# Antibody Fv variants against a bacterial plasmid stabilization protein

The target was a bacterial plasmid stabilization protein.

Target sequence (residues cited without a prefix): MSQIVWLPDALMDVERLRAFLQEKNPKAAARAGQTLRDGASALAGFPQIGRPMNDGSERRELFLPFGAGAYVLRYRINGDTVVIIRVWHSKEKREA

Starting Fv (heavy chain H: and light chain L:, each numbered sequentially): VH: QVQLQESGPGLVKPSQTLSLTCSFSGFSIATSSYIFGWIRQPSGKGLEWLAYIGNDDSKSYNPSLKSRLTISKDTSKNQVSLKITSVTAADTAVYFCARMSNIAFAYWGQGTLVTVSS VL: DIQMTQSTSSLSASVGDRVTITCRASQRVNKFLAWYQQKPGKAVKLLIYYASKLQSGVPSRFSGSGSGTDYTLTISSLQQEDFATYFCQQYYNAPLTFGQGTKLEIK

Folding the sequences together gives this model.
């Protein structure tokens, strides 16, 4: 199994996404957090599951359905480590 | 159209090596980062995952057969191959190749029957 | 390894029936579960991924539900073309594993 490392920007993204839901629906915020943790666990057990970005960067994105949309875990594989770079909701504008 | 086609020997004698090839059309394995897998189904039985290979040539094998399996790809021929050594009657099955799209095997071949018999 | 169990090997049903097929994992698979349809002489077809998401081109009478270790596939109004064998599969951890299959037969 690979180790999971969350970059600081990814941790800030998780908190931003949780805080957004916390105001509207605290139960949904808790489910979102669990969805993201379960996604990271899947990457540890199957790192290549995510779709490659096809930009030469070796980055991949795992889409985690949630409600009417999805969360996106952007990550790369460094040897035995999966590095989670950013996290977005599918309705946000994703940066390069 | 994405299509996968298995090709195999049909009949193999015990103790020989079984060689299978999956040919892809509608996309290039050289320029894509999909995962390709082999799954088999003995007659009247369930599906058994055998191996997968990623674009980076990383490989994973079913532990119950891993000493007998070799998966490889040939990007110039747009093909993925599987070899199974020292076959027995228990290796008689329909063999499928499949492509994992995002999070599941979304594209499968039609399957090719391989019979191991004296 | 995560074992996938479909406790029912076959079901008999009539066109128009509501059918439910179950699948249990030996460990949590946390919605990383797919359902497939298999008919003789045809390529295996993905129906449901991530436990409940409908694959493109699959009729809306198919639905999936479940979490943790317990999952179900439901066909809300069975059609003639739905008589087939159905498999669940976990993709949470390698090795990837399938249930034994449930054959849905015409009554």
């Amino acid at each position: 199994m690979s180790q999971i490392v969350w970059l600081p920007d990814a941790l800030m993204d998780v908190e931003r996404l949780r805080a957004f839901l916390q105001e509207k629906n605290p139960k949904a915020a808790a489910r979102a957090g669990q969805t993201l943790r379960d996604g990271a666990s899947a990457l540890a057990g199957f790192p290549q599951i995510g779709r490659p970005m096809n930009d030469g960067s070796e980055r991949r994105e795992l889409f985690l359905p949630f409600g009417a949309g999805a969360y996106v875990l952007r990550y790369r594989i460094n040897g035995d480590t999966v590095v989670i770079i950013r996290v977005w909701h599918s309705k946000e504008k994703r940066e390069a | 159209q994405v299509q996968l086609q298995e090709s195999g020997p049909g009949l193999v004698k015990p103790s020989q090596t079984l060689s299978l090839t999956c040919s892809f059309s509608g996309f290039s394995i050289a320029t894509s980062s999909y995962i390709f897998g082999w799954i088999r189904q003995p007659s009247g039985k369930g599906l058994e995952w055998l191996a997968y290979i990623g674009n980076d040539d990383s490989k994973s094998y079913n532990p119950s057969l891993k000493s007998r399996l070799t998966i490889s790809k040939d990007t110039s021929k747009n093909q993925v191959s599987l070899k199974i050594t020292s076959v027995t009657a228990a290796d008689t099955a329909v063999y499928f190749c499949a492509r994992m799209s995002n999070i599941a095997f979304a594209y499968w071949g039609q399957g090719t029957l391989v019979t191991v018999s004296s | 390894d995560i074992q996938m169990t479909q406790s029912t090997s076959s079901l008999s049903a009539s066109v128009g029936d509501r059918v439910t097929i179950t699948c249990r994992a030996s460990q949590r698979v946390n919605k990383f579960l797919a359902w497939y349809q298999q008919k003789p002489g045809k390529a295996v077809k993905l129906l449901i991924y991530y436990a409940s998401k409908l694959q493109s081109g699959v009729p809306s009478r198919f639905s999936g539900s479940g979490s943790g270790t317990d999952y179900t596939l439901t066909i809300s109004s069975l059609q003639q073309e739905d008589f087939a064998t159905y498999f669940c599969q976990q993709y949470y951890n390698a090795p990837l594993t399938f249930g034994q299959g449930t054959k849905l037969e015409i009554k």

All structures and effects on binding described here are a prediction model's estimates, presumably reasonable but never measured.

## 1. H:Thr31→Val

H:Thr31, in CDR-H1, only grazed Asn54. With valine, predicted binding was weaker, and the parent sequence was kept. The variant could not be placed reliably on the target, so the contacts did not explain the cost of exchanging a hydroxyl for a methyl group.

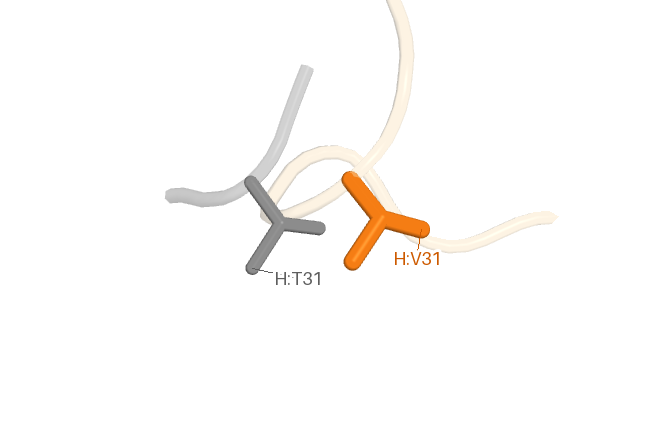
H:Thr31→Val, with the old side chain gray and the new one orange; target residues, blue in close-ups, are here too distant to be drawn. Throughout, dashed lines are the polar contacts of just the one model drawn; the text follows the consensus of the predictions, so the two can differ.

## 2. L:Lys53→Tyr

L:Lys53, in CDR-L2, lay against Pro65 and hydrogen-bonded to the Gly67 backbone. Predicted affinity increased greatly, and the variant became the parent sequence. Tyrosine preserved both interactions and added a hydrogen bond to the Phe66 backbone, while H:Ser33 gained contact with Arg51 and a bond to the Pro52 backbone. The phenol probably suited this strand by offering proline a flat face and the backbone a hydroxyl.

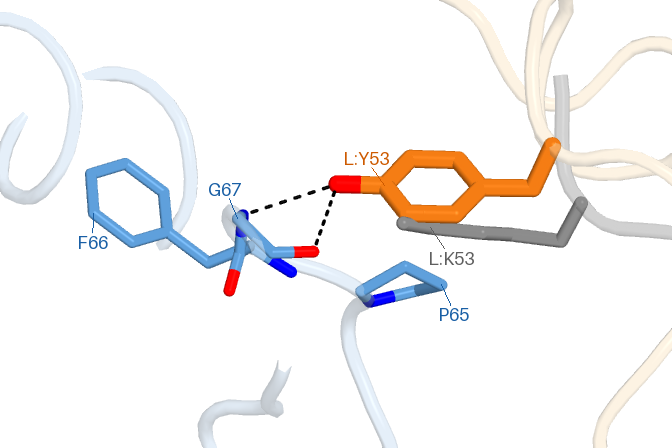
L:Lys53→Tyr beside Pro65, Phe66 and Gly67.

## 3. H:Asn55→Ser + H:Asp56→Glu + L:Asn93→Asp

In CDR-H2, H:Asn55 brushed Pro52 and Asn54, while H:Asp56 touched Pro52 and formed a salt bridge with Arg60. L:Asn93, in CDR-L3, rested on Gly45. The combination underperformed badly in silico and was dropped.

H:Ser55 hydrogen-bonded to Arg60, but H:Glu56 lost the salt bridge and lay near Glu58. L:Asp93 scarcely reached Met1 and Gly45, and H:Ser33 lost its bond to Pro52. Trading an ion pair for repulsion was a plausible cause, although no substitution was isolated.

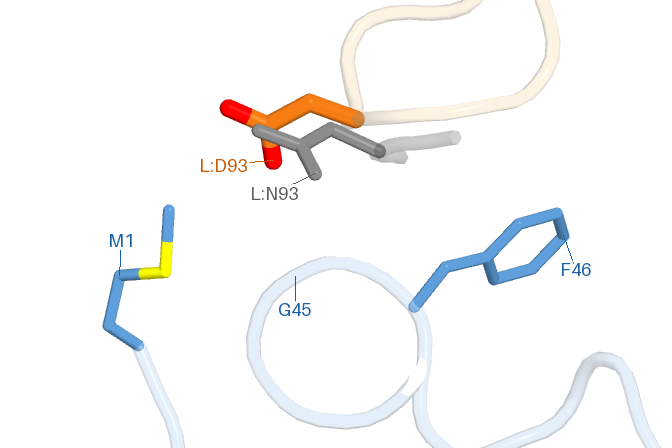
L:Asn93→Asp beside Met1, Gly45 and Phe46.

## 4. L:Tyr53→Glu

L:Tyr53 covered Pro65 and bonded to the backbone of Phe66 and Gly67. The glutamate variant was expected to be a much weaker binder, so tyrosine stayed. Glutamate still touched Pro65 but made neither hydrogen bond, and the H:Ser33 bond to Pro52 also disappeared. A carboxylate offers neither a ring face nor a hydrogen-bond donor, which probably explained the decline.

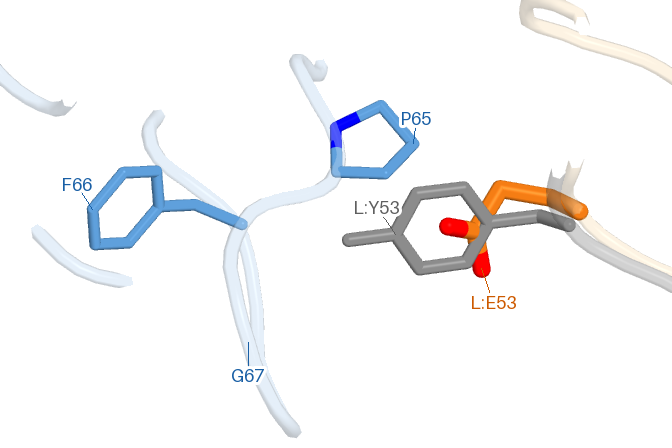
L:Tyr53→Glu with Pro65, Phe66 and Gly67.

## 5. L:Asn30→Tyr

L:Asn30, in CDR-L1, sat against Asp38. Predicted affinity decreased with tyrosine, and the substitution was set aside. The new ring also met Asp38, but nearby L:Phe32 no longer did, suggesting that the added bulk displaced an existing contact.

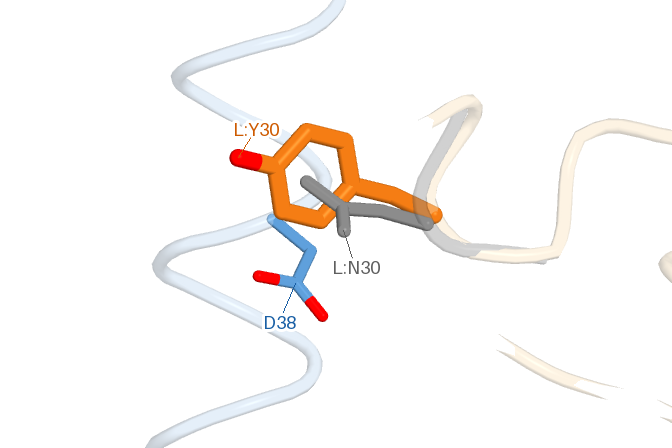
L:Asn30→Tyr next to Asp38.

## 6. L:Tyr49→Ile + L:Tyr50→Leu + L:Tyr91→Lys

Framework residue L:Tyr49 and its CDR-L2 neighbor L:Tyr50 both contacted Pro65, while L:Tyr91, in CDR-L3, leaned on Ile49. Predicted binding was far weaker, and the parent sequence stood. No dependable binding geometry emerged. Removing rings from around the proline or bringing a charge near Ile49 could each have contributed.

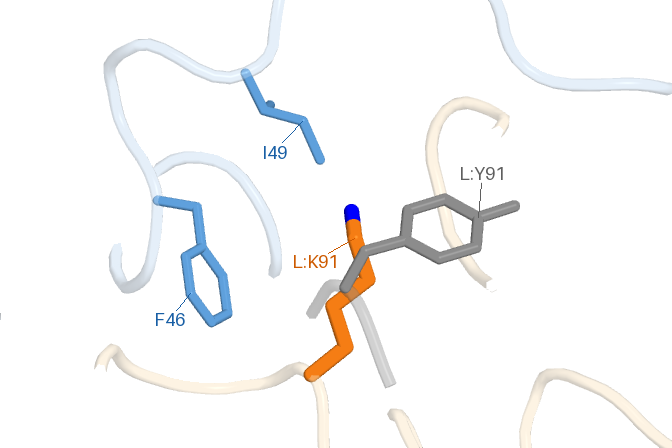
L:Tyr91→Lys with Phe46 and Ile49.

## 7. L:Ala94→Leu

L:Ala94, in CDR-L3, touched Phe46 and shared a backbone-to-backbone hydrogen bond with Gly45. Leucine outperformed alanine in silico and was carried forward. Both interactions persisted, although L:Asn93 loosened from Gly45. The larger aliphatic side chain probably covered more of the Phe46 ring.

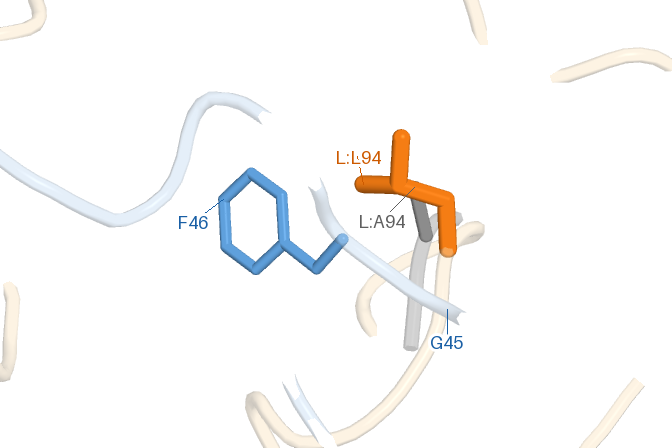
L:Ala94→Leu beside Gly45 and Phe46.

## 8. L:Tyr92→Glu

L:Tyr92, also in CDR-L3, lay across the helical residues Ser41 and Ala42. Predicted affinity decreased sharply, and tyrosine was retained. Glutamate hydrogen-bonded to Ser41 and still met Ala42, but that bond apparently could not repay the loss of the ring and the cost of desolvating a charge.

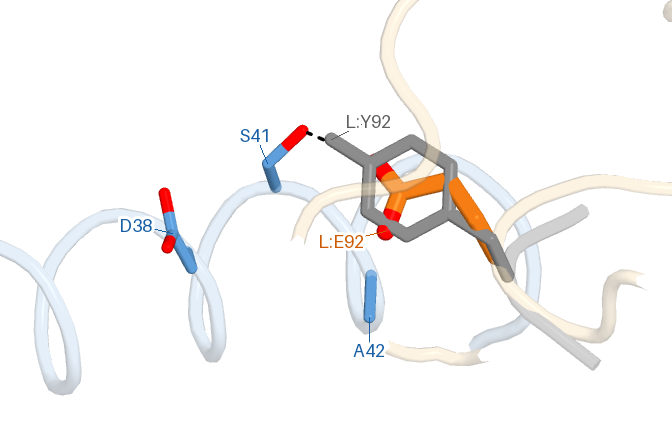
L:Tyr92→Glu with Asp38, Ser41 and Ala42.

## 9. L:Phe32→Val + L:Tyr92→His + L:Leu94→Ile

L:Phe32, in CDR-L1, nestled among Asp38, Gly39, Ala42, Ile49 and Leu64. L:Tyr92 covered Ser41 and Ala42, and L:Leu94 engaged Gly45 and Phe46. This variant was expected to be a far weaker binder and was discarded. Its position on the target was uncertain. Shrinking two aromatic side chains along one helix may have removed important packing, though the isoleucine could also have mattered.

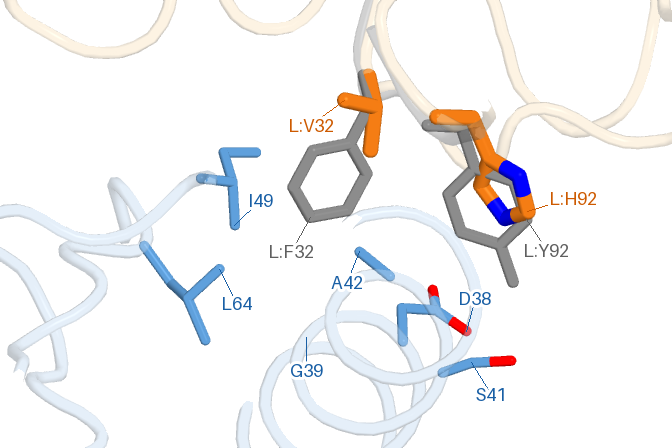
L:Tyr92→His and L:Phe32→Val, laid onto the parent's pose, with Asp38, Gly39, Ser41, Ala42, Ile49 and Leu64.

## 10. H:Asn55→Ala

In the current parent sequence, H:Asn55 hydrogen-bonded to Asn54. Predicted binding was essentially unchanged with alanine, which was not adopted. Alanine lost the bond and merely skimmed Pro52. Such a polar contact may be worth little when water can replace it.

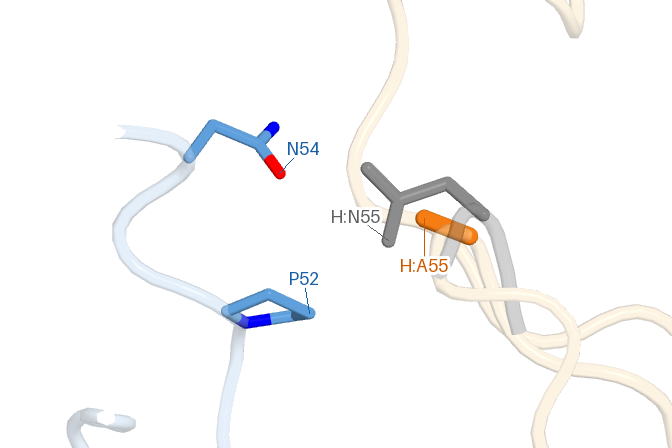
H:Asn55→Ala near Pro52 and Asn54.

## 11. L:Tyr91→Gly

This step removed the ring that L:Tyr91 held against Ile49. The variant performed about equally in silico, and the parent sequence remained. Glycine hardly reached Phe46 or Ile49, but H:Ile35 now met Ile49, H:Tyr34 met Arg51, and H:Ser33 shifted its packing from Arg51 to Pro52. These heavy-chain contacts may have compensated for the missing ring.

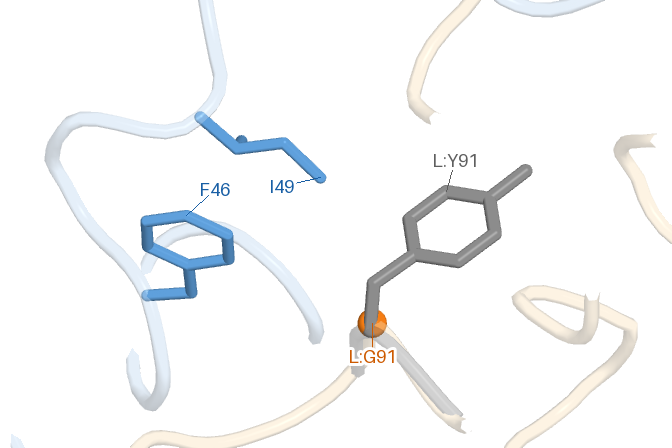
L:Tyr91→Gly beside Phe46 and Ile49.

## 12. H:Ser33→Ile

H:Ser33, in CDR-H1, touched Arg51 and hydrogen-bonded to Asn54 and the Pro52 backbone. Isoleucine underperformed in silico and was not kept. It contacted Arg51 and Asn54 without either bond, and H:Asn55 lost its bond to Asn54, although H:Met100 gained contact with Phe46. This target loop seemed to prefer a small polar partner.

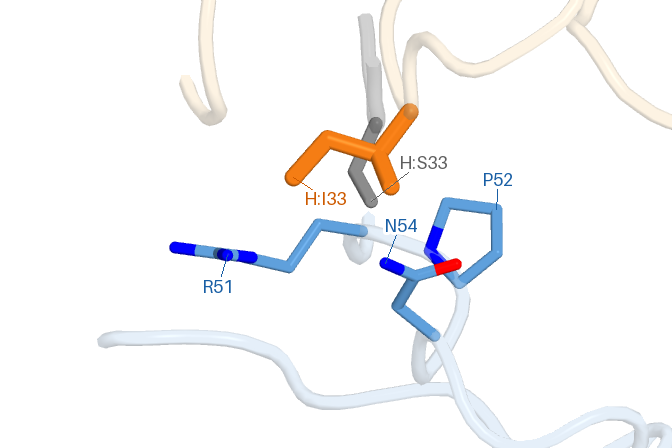
H:Ser33→Ile with Arg51, Pro52 and Asn54.

## 13. L:Asn93→Ala

L:Asn93 made only glancing contact with Met1 and Gly45. Predicted affinity stayed about level, and asparagine remained in place. Alanine settled against Gly45, and the result suggested that the amide had contributed little.

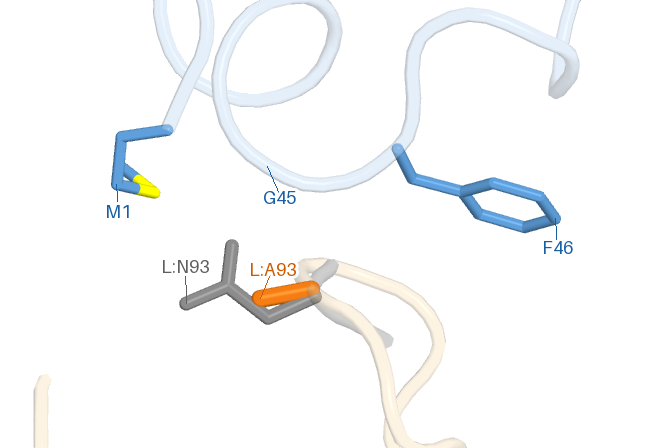
L:Asn93→Ala near Met1, Gly45 and Phe46.

## 14. L:Leu94→Phe

L:Leu94 pressed against Phe46 while its backbone bonded to Gly45. Predicted binding was weaker with phenylalanine, so leucine stayed. Both local interactions survived, but the heavy-chain contacts rearranged: H:Tyr52 switched its hydrogen bond to the Gln48 backbone, H:Ser33 and H:Asn55 lost contacts, and H:Ile35 and H:Ser60 gained others. The rigid ring may have been too large to fit without shifting the interface.

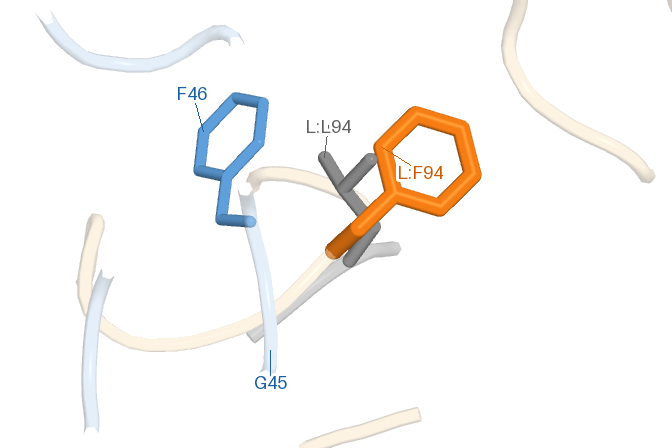
L:Leu94→Phe beside Gly45 and Phe46.

## 15. H:Asp56→Met + H:Asn102→Leu + L:Phe32→Met

H:Asp56 paired with Arg60, H:Asn102 in CDR-H3 touched Phe63, and L:Phe32 lay between the target helix, Ile49 and Leu64. Predicted affinity decreased steeply, and none of the substitutions was retained. The complex could not be modelled with confidence. Loss of the salt bridge and of the aromatic ring were plausible causes, but the three effects could not be separated.

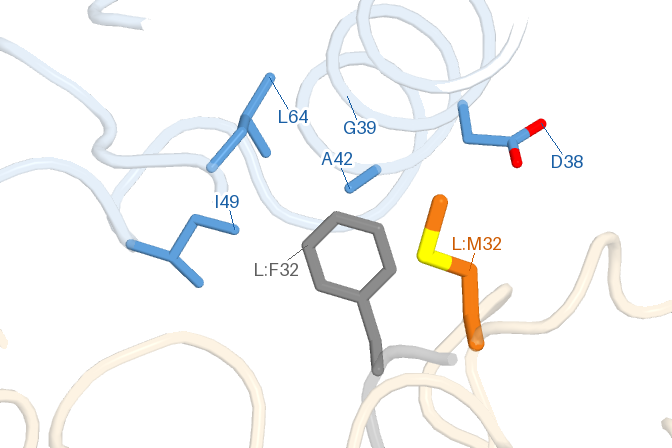
L:Phe32→Met among Asp38, Gly39, Ala42, Ile49 and Leu64.

## 16. H:Phe36→Tyr + H:Ser101→Asp + L:Tyr91→Ser

Neither H:Phe36 in CDR-H1 nor H:Ser101 in CDR-H3 contacted the target consistently, whereas L:Tyr91 rested on Ile49. The variant was expected to be a stronger binder and became the parent sequence.

The new heavy-chain residues likewise lacked lasting contacts, and L:Ser91 only brushed Phe46 and Ile49. However, H:Ile35 reached Ile49, H:Met100 reached Phe46, and H:Tyr34 replaced H:Ser33 in packing against Arg51, while H:Asn55 lost its bond to Asn54. A small residue at L:91 may have let the heavy chain settle closer, as in step 11. Since glycine alone had been neutral, the gain could be credited only to the combination.

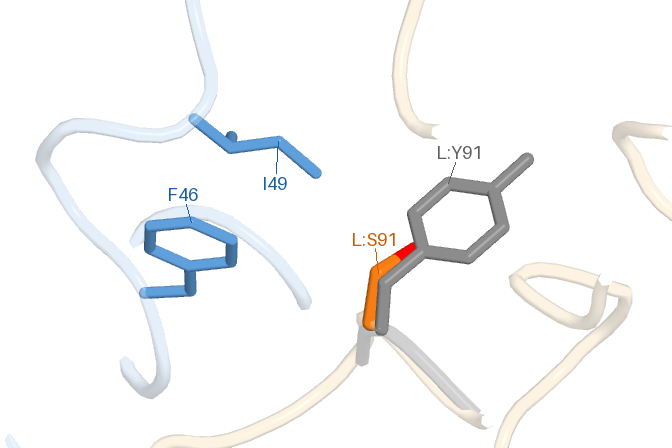
L:Tyr91→Ser with Phe46 and Ile49.

## 17. H:Tyr34→Trp + H:Tyr52→Trp + L:Asn30→Asp

H:Tyr34, in CDR-H1, lay along Arg51. H:Tyr52, in CDR-H2, touched Phe46 and Gln48 and hydrogen-bonded to the latter, and L:Asn30 adjoined Asp38. The combination underperformed in silico and was not carried forward. Both tryptophans preserved the packing, and H:Ser33 gained contacts, but the Gln48 bond vanished and L:Asp30 faced the like-charged Asp38. Either change could have accounted for the decline.

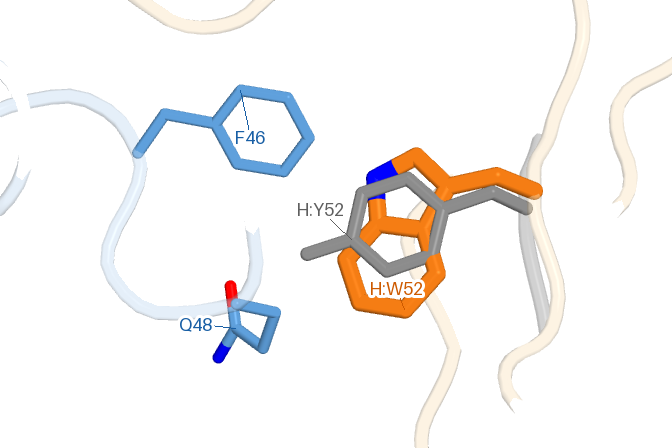
H:Tyr52→Trp beside Phe46 and Gln48.

## The final design and what the predictions favor

The best design came from step 16 and carried H:Phe36→Tyr + H:Ser101→Asp + L:Lys53→Tyr + L:Tyr91→Ser + L:Ala94→Leu. Its interface was modelled confidently, and its predicted binding was far stronger than that of the starting Fv.

Final sequence: VH: QVQLQESGPGLVKPSQTLSLTCSFSGFSIATSSYIYGWIRQPSGKGLEWLAYIGNDDSKSYNPSLKSRLTISKDTSKNQVSLKITSVTAADTAVYFCARMDNIAFAYWGQGTLVTVSS VL: DIQMTQSTSSLSASVGDRVTITCRASQRVNKFLAWYQQKPGKAVKLLIYYASYLQSGVPSRFSGSGSGTDYTLTISSLQQEDFATYFCQQSYNLPLTFGQGTKLEIK

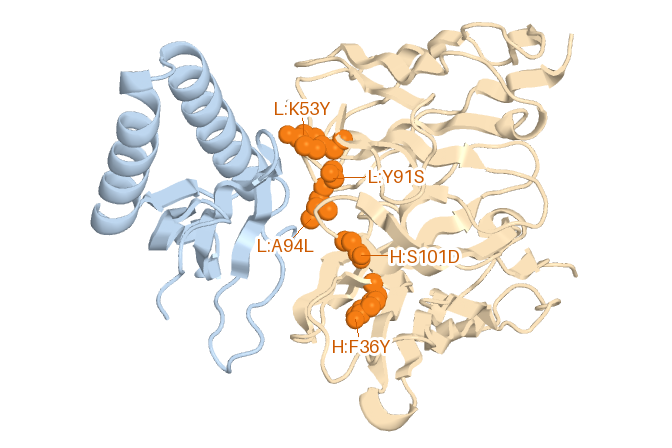
The final complex, with the target pale blue, the binder pale orange and the side chains that differ from the start as orange spheres.

The predictions favored aromatic rings around Pro65, most clearly tyrosine at L:53, which also bonded to the adjacent target backbone and was accompanied by L:Tyr49 and L:Tyr50. Against Phe46 they preferred a medium-sized hydrophobic residue at L:94, with leucine ahead of both alanine and phenylalanine. Along the helix they favored tyrosine at L:92 and probably phenylalanine at L:32, although the latter was changed only in combinations.

On the polar side of the site, they favored a small hydrogen-bonding residue at H:33 and, again judging from combinations, aspartate at H:56 opposite Arg60. H:55 and L:93 tolerated alanine, and L:91 could be small, with H:Ile35 then covering Ile49.

The predictions argued against glutamate at L:53 or L:92, a bulky ring at L:30 or L:94, and aliphatic replacements for H:Thr31 or H:Ser33. Less directly, they also disfavored acidic side chains placed beside Asp38 or Glu58.